Mutating a helical minibinder against UPF0147 protein GXO28_07170

The binder covered a mostly helical surface on UPF0147 protein GXO28_07170 from Methanopyri, where a strip of nonpolar side chains ran between charged and polar ones. All structures and outcomes here came from a prediction model, and no binding was measured in an assay.

Target sequence, possibly one domain of the protein: MTDYSQIFEQCRQLLDERIIQDDQIPRNVRRAAKKAIEILEDEGQSPGVRASTAISTLEEVVNDQNTPEYARPVLLQVIAALEQVRDEV

Starting binder, 92 residues: SAEERDLEREIRETITRIIAYTIMLIGVKEQAERRARENAANAGQAGGAEMARRRSQAQNSAEMIEAITIRLINLTQRLIRLIQRLAEVRAQ

Predicted complex (target, then binder):
Amino acid sequence: MTDYSQIFEQCRQLLDERIIQDDQIPRNVRRAAKKAIEILEDEGQSPGVRASTAISTLEEVVNDQNTPEYARPVLLQVIAALEQVRDEV
Amino acid sequence: SAEERDLEREIRETITRIIAYTIMLIGVKEQAERRARENAANAGQAGGAEMARRRSQAQNSAEMIEAITIRLINLTQRLIRLIQRLAEVRAQ
């Protein structure tokens, strides 16, 4: 059985280390990653709702023309992981 | 019914995401092909640092293509499940 907390922590680490801490990435993209982490940490919502809302937030910036090419695979990796949580709920 | 309307909305959203990722996949593939043609045209002039950059770009493109392909497969499977569920709800 997939551990939702483990998936969310892995996603948080990826977003923090690869997106938020990289000041070469535009502020709007870094802000979306911070918002996604806040969404995932909101224990007032089911894991499925948290995953769905975080996916929507990240999808807004993965297609942004200012998002660096090297950041897009990271964002897609996080989205794919969160999709597993959404589908299992 | 509320369930029927929710399913119809989810189906439309899933189709929209499939279309968006398909367009992204086409764009990534076209850019990768254009870069490959440009790299072949000036291969004799590229130094070591430039070759490393080209290798990194090619790797990033490959990772994007794989990730988008997986997303499309998962979204298609979701779409099929939603359509099947909608048919069940309508038959009730």

The target's strip comprised P73, L76, I79 and A80, with E69 and R72 at one end, E83, R86 and D87 at the other, and E59 alongside. Two binder helices faced it. Each candidate was made from, and compared with, the baseline: the best design so far, initially the starting binder. Mutations always refer to the binder.

Candidate 1. M64W replaced a helix 2 methionine that rested against the target's R72, P73 and L76. The calculation disfavored it. The model could not place this binder with confidence, so tryptophan's contacts were unknown. A rigid indole may have been too bulky for a spot that a flexible methionine could follow.

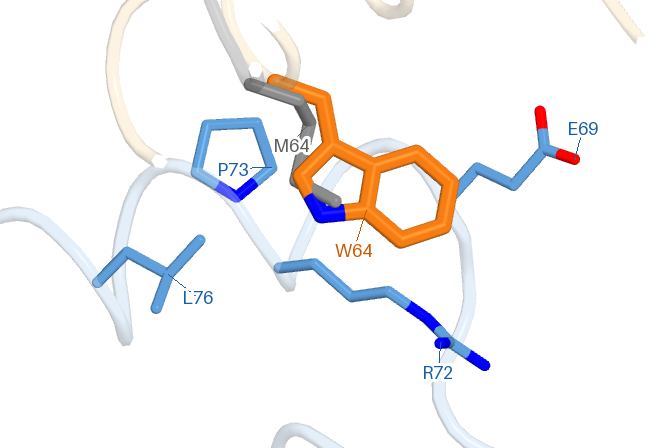
M64W near target E69, R72, P73 and L76, with the old side chain gray, the new one orange and target residues blue. Here and below, any dashes link polar atoms that lie close in one sampled model; a bond that most other predictions lack is treated as absent in the text.

Candidate 2. R17I+I68F altered both helices. On helix 1, R17 formed a salt bridge with the target's E59 while lying near the like charge of its R86; on helix 2, I68 grazed target L76. The pair was disfavored, and no reliable pose emerged. Losing the bridge or crowding L76 could each have been responsible.

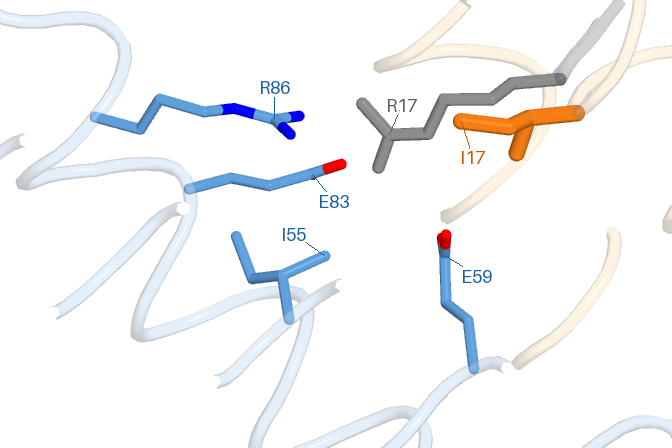
R17I with target I55, E59, E83 and R86.

Candidate 3. I68R changed only the isoleucine that brushed the target's L76. The calculation preferred the baseline and left the variant's placement uncertain. A charged guanidinium group was probably a poor neighbor for that leucine.

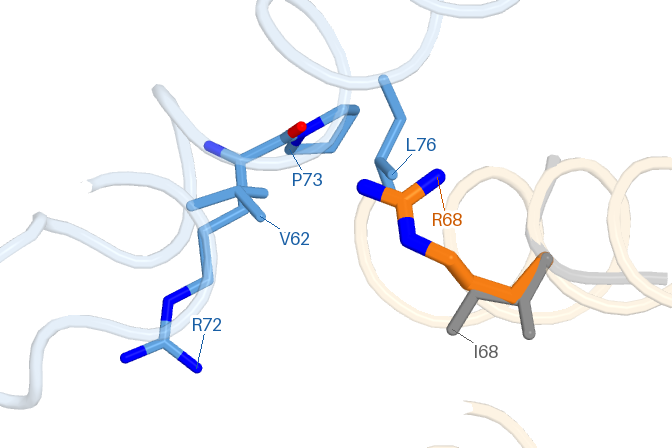
I68R laid onto the earlier design's pose, with target V62, R72, P73 and L76.

Candidate 4. Q31F+R35I+R78L made three polar positions hydrophobic. Q31 hydrogen-bonded to the target's E69, R35 formed a salt bridge with the same glutamate, and R78 paired with target D87 close to R86. This combination was disfavored. There was no dependable pose to inspect, but stripping E69 of both partners was one plausible cost.

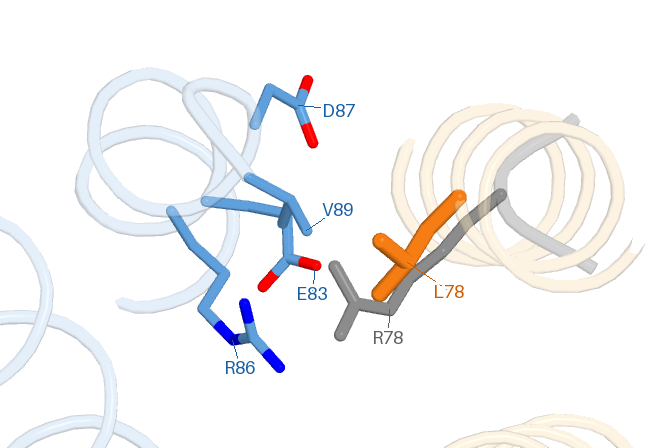
R78L with target E83, R86, D87 and V89.

Candidate 5. I68A shortened the side chain at the edge of the target's L76. It was disfavored by the calculation, again without a trustworthy pose. Since alanine and arginine each fared worse alone, isoleucine seemed to matter more than its light contact suggested, perhaps by supporting the binder's own helix packing.

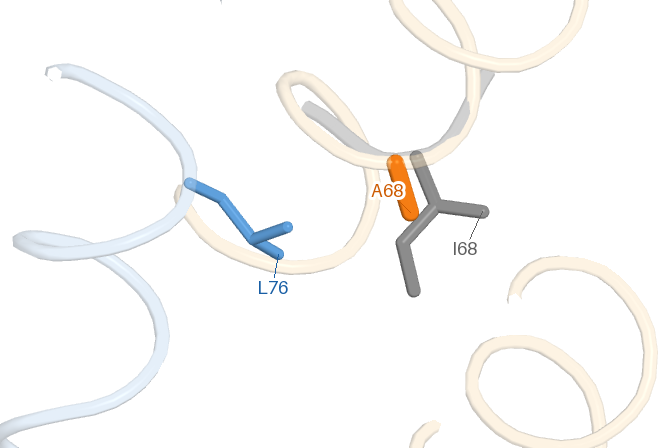
I68A beside target L76.

Candidate 6. R17Y+M24Q replaced the arginine bridging to the target's E59 and a methionine that just reached its V62 and N63. The calculation went against this pair and gave no convincing arrangement of the complex. Tyrosine could not supply arginine's charge, though the more polar residue at position 24 might also have hurt.

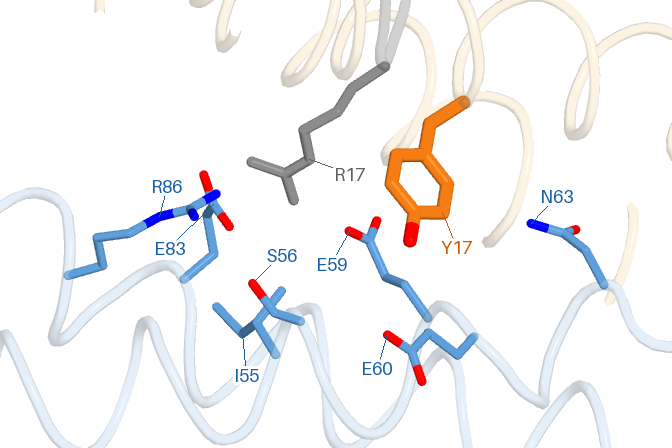
R17Y with target residues including I55, E59, E83 and R86.

Candidate 7. R17Y+R35M+R71T removed three arginines. R17 paired with the target's E59 and R35 with its E69, while R71, on helix 2, bridged to E59 and E83 and lay across I79 and A80. The result was disfavored, with the binder's position unresolved. Giving up so many partners for an acidic surface may have been too costly.

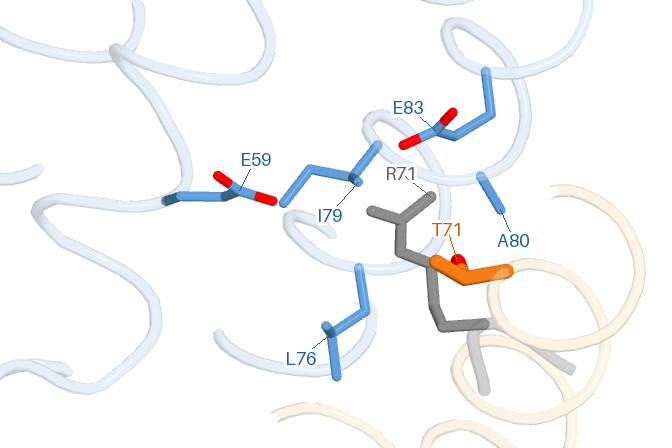
R71T with target E59, L76, I79, A80 and E83.

Candidate 8. In Y21F+N60H+R71Y, the original Y21 hydrogen-bonded to the target's E59 and leaned on L76, N60 skimmed target Y70 and P73, and R71 bridged to E59 and E83. The calculation disfavored the set and produced no credible pose. Two of E59's polar partners changed together, a possible explanation that could not be separated from the effect of histidine.

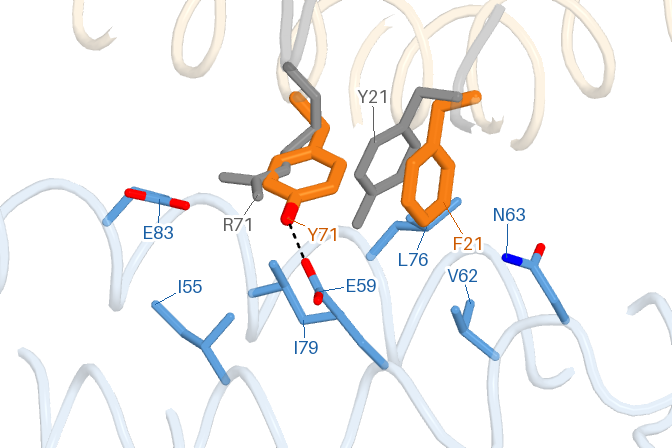
R71Y and Y21F with target residues including E59, L76, I79 and E83.

Candidate 9. R71M alone exchanged the arginine that lay over the target's I79 and A80 and formed salt bridges with E59 and E83. It was strongly favored by the calculation and became the baseline. Methionine packed against I79, A80 and E83. Elsewhere, binder N60 settled on target P73, N74 hydrogen-bonded to the backbone of A80, and L75 met E83. An uncharged, flexible chain probably suited this nonpolar patch and let helix 2 seat better, outweighing the lost bridges.

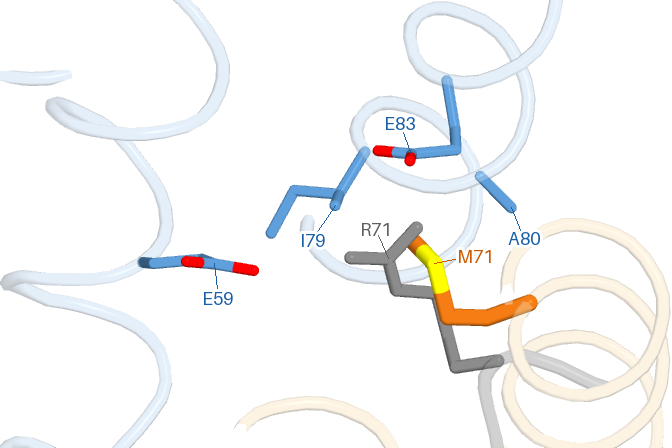
R71M with target E59, I79, A80 and E83.

Candidate 10. E63D+M71R+L75E changed three helix 2 residues: E63 lay against the target's P73, M71 covered I79, A80 and E83, and L75 also touched E83. The calculation disfavored this heavily, and confidence in the pose was lost. Restoring arginine undid the previous mutation and likely explained much of the decline, although a glutamate beside the target's E83 could have added repulsion.

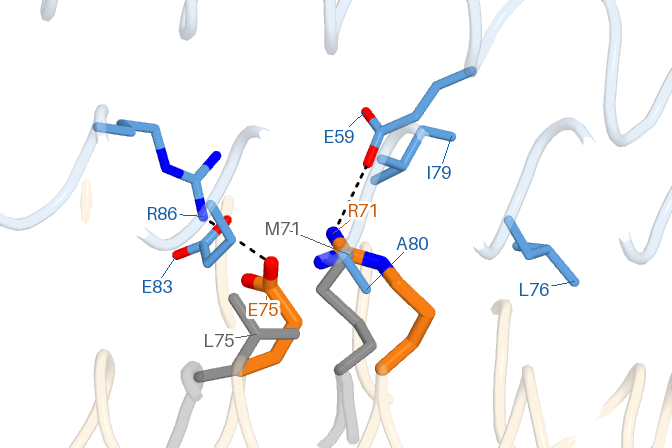
M71R and L75E with target residues including E59, I79, A80 and E83.

Candidate 11. Q31N+M64A+L75F replaced a glutamine now only brushing the target's E69, the methionine on R72, P73 and L76, and the leucine on E83. The variant was disfavored. N31 still grazed E69, A64 only just reached P73 and L76, and F75 made little contact with E83. Binder R78 gained a salt bridge to E83, but R81 lost its bridge to D87, and N60 and N74 lost their hydrogen bonds to the target backbone. Thinner packing at positions 64 and 75 may have loosened the helix.

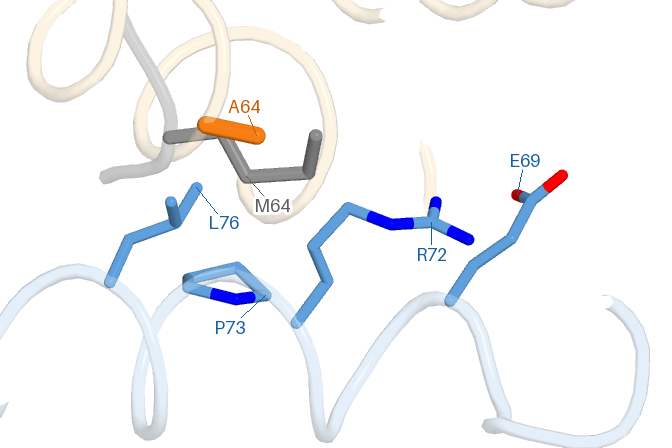
M64A with target E69, R72, P73 and L76.

Candidate 12. Y21L+I68S+M71Y involved the tyrosine hydrogen-bonded to the target's E59, the isoleucine now packed against L76, and the methionine over I79, A80 and E83. The baseline was favored over it. Y71 hydrogen-bonded to E59 and touched L76, I79, A80 and E83, and binder R78 came against R86. However, L21 made no lasting contact, S68 scarcely reached L76, binder M24 left L76, and R35 lost its bridge to E69. Those losses apparently outweighed tyrosine's broader reach.

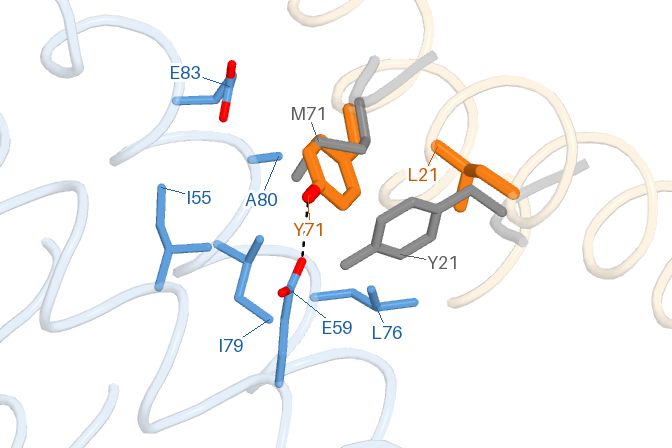
M71Y and Y21L with target residues including E59, L76, I79 and E83.

Candidate 13. L75I+R78F changed the leucine on the target's E83 and the arginine that paired with D87 while sitting near R86. The calculation favored the pair, and both were carried forward. I75 kept the E83 contact, and F78 lay against R86 and D87. Trading a salt bridge with a repulsive neighbor for aromatic packing may have helped, but neither mutation was tested alone.

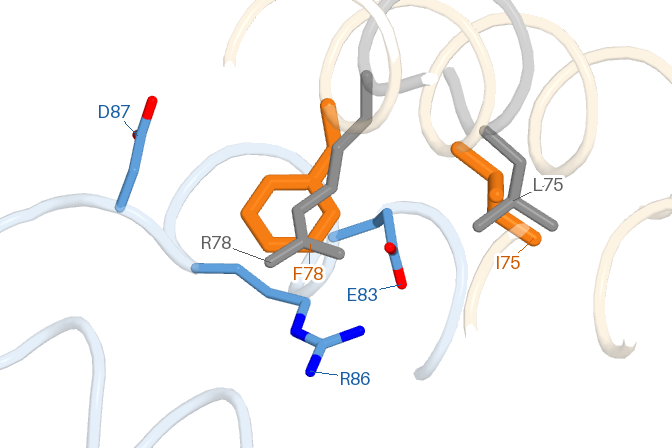
R78F and L75I with target E83, R86 and D87.

Candidate 14. D6E+N60D+M71I started from an aspartate without stable target contacts, an asparagine that touched the target's E69 and P73 and hydrogen-bonded to E69's backbone, and the methionine then covering L76, I79 and A80. This set was favored and became the baseline. E6 stayed out of contact, D60 packed against Y70 and P73, and I71 against I79 and A80. Binder I70 gained contacts with A80 and Q84, and Y21 with E59, while E63 eased off P73 and N74 lost its backbone hydrogen bond. A compact isoleucine may have let the helix settle differently, though the credit could not be divided.

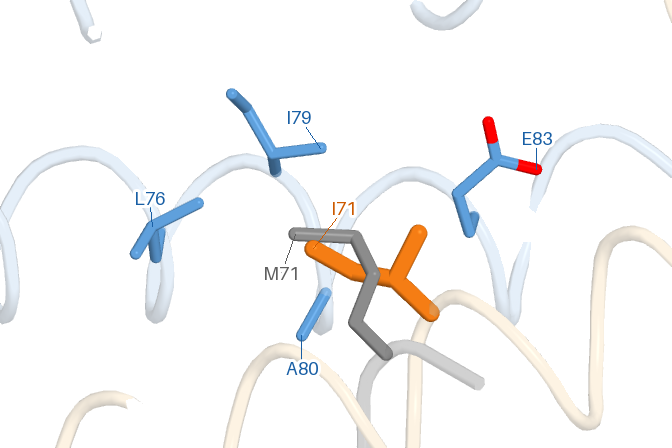
M71I with target L76, I79, A80 and E83.

Candidate 15. E63V replaced a glutamate in glancing contact with the target's P73 and Q77. The calculation was essentially indifferent, so the baseline stayed. Valine packed against both residues, but binder A67 lost its contact with Q77, and the gain and loss may have cancelled.

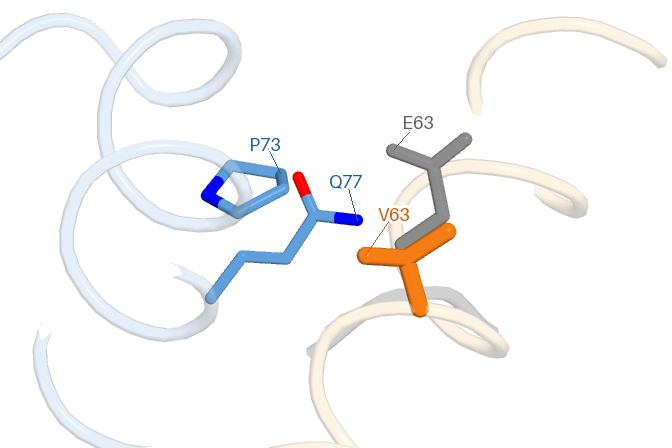
E63V with target P73 and Q77.

Candidate 16. N74I replaced an asparagine resting on the target's E83 and Q84. It was neither favored nor disfavored to any clear degree, and was not kept. Isoleucine touched E83 and D87, while binder I70 lost Q84. Extra hydrophobicity seemed to offer little at this polar edge.

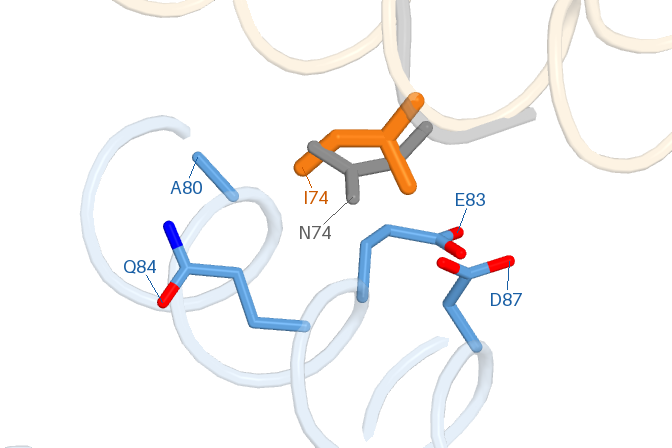
N74I with target A80, E83, Q84 and D87.

The best design was candidate 14, carrying D6E+N60D+R71I+L75I+R78F relative to the start. The calculation favored it over the starting binder by a wide margin and predicted its interface with confidence.

Final binder: SAEERELEREIRETITRIIAYTIMLIGVKEQAERRARENAANAGQAGGAEMARRRSQAQDSAEMIEAITIILINITQFLIRLIQRLAEVRAQ

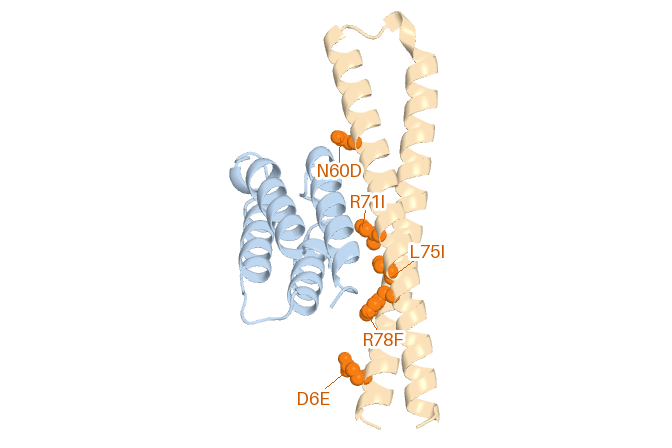
The whole final complex, with the target pale blue, the binder pale orange and side chains that differ from the start as orange spheres.

Against this target, the predictions favored medium-sized nonpolar side chains along the central strip. The clearest evidence was at binder position 71, over target I79 and A80: methionine was far better than arginine despite forming no salt bridges, and isoleucine served in the best design. Methionine at 64 and isoleucine at 68 were worth keeping against L76, supported by M24 and A67, with I70 reaching A80 and Q84.

Around that strip, the favored design retained polar partners for the target's acids: R17 for E59 and E83, Y21 for E59, R35 for E69, and R81 for D87. Mutations at 17, 21 and 35 were only tried in combinations, so their individual importance remained uncertain. Likewise, D60 by target Y70 and P73, and F78 by D87, were favored only alongside other changes. The predictions argued against arginine at 71, tryptophan at 64, arginine or alanine at 68, and removing several partners of the acidic rim at once, while hydrophobic replacements at 63 and 74 brought no clear predicted gain.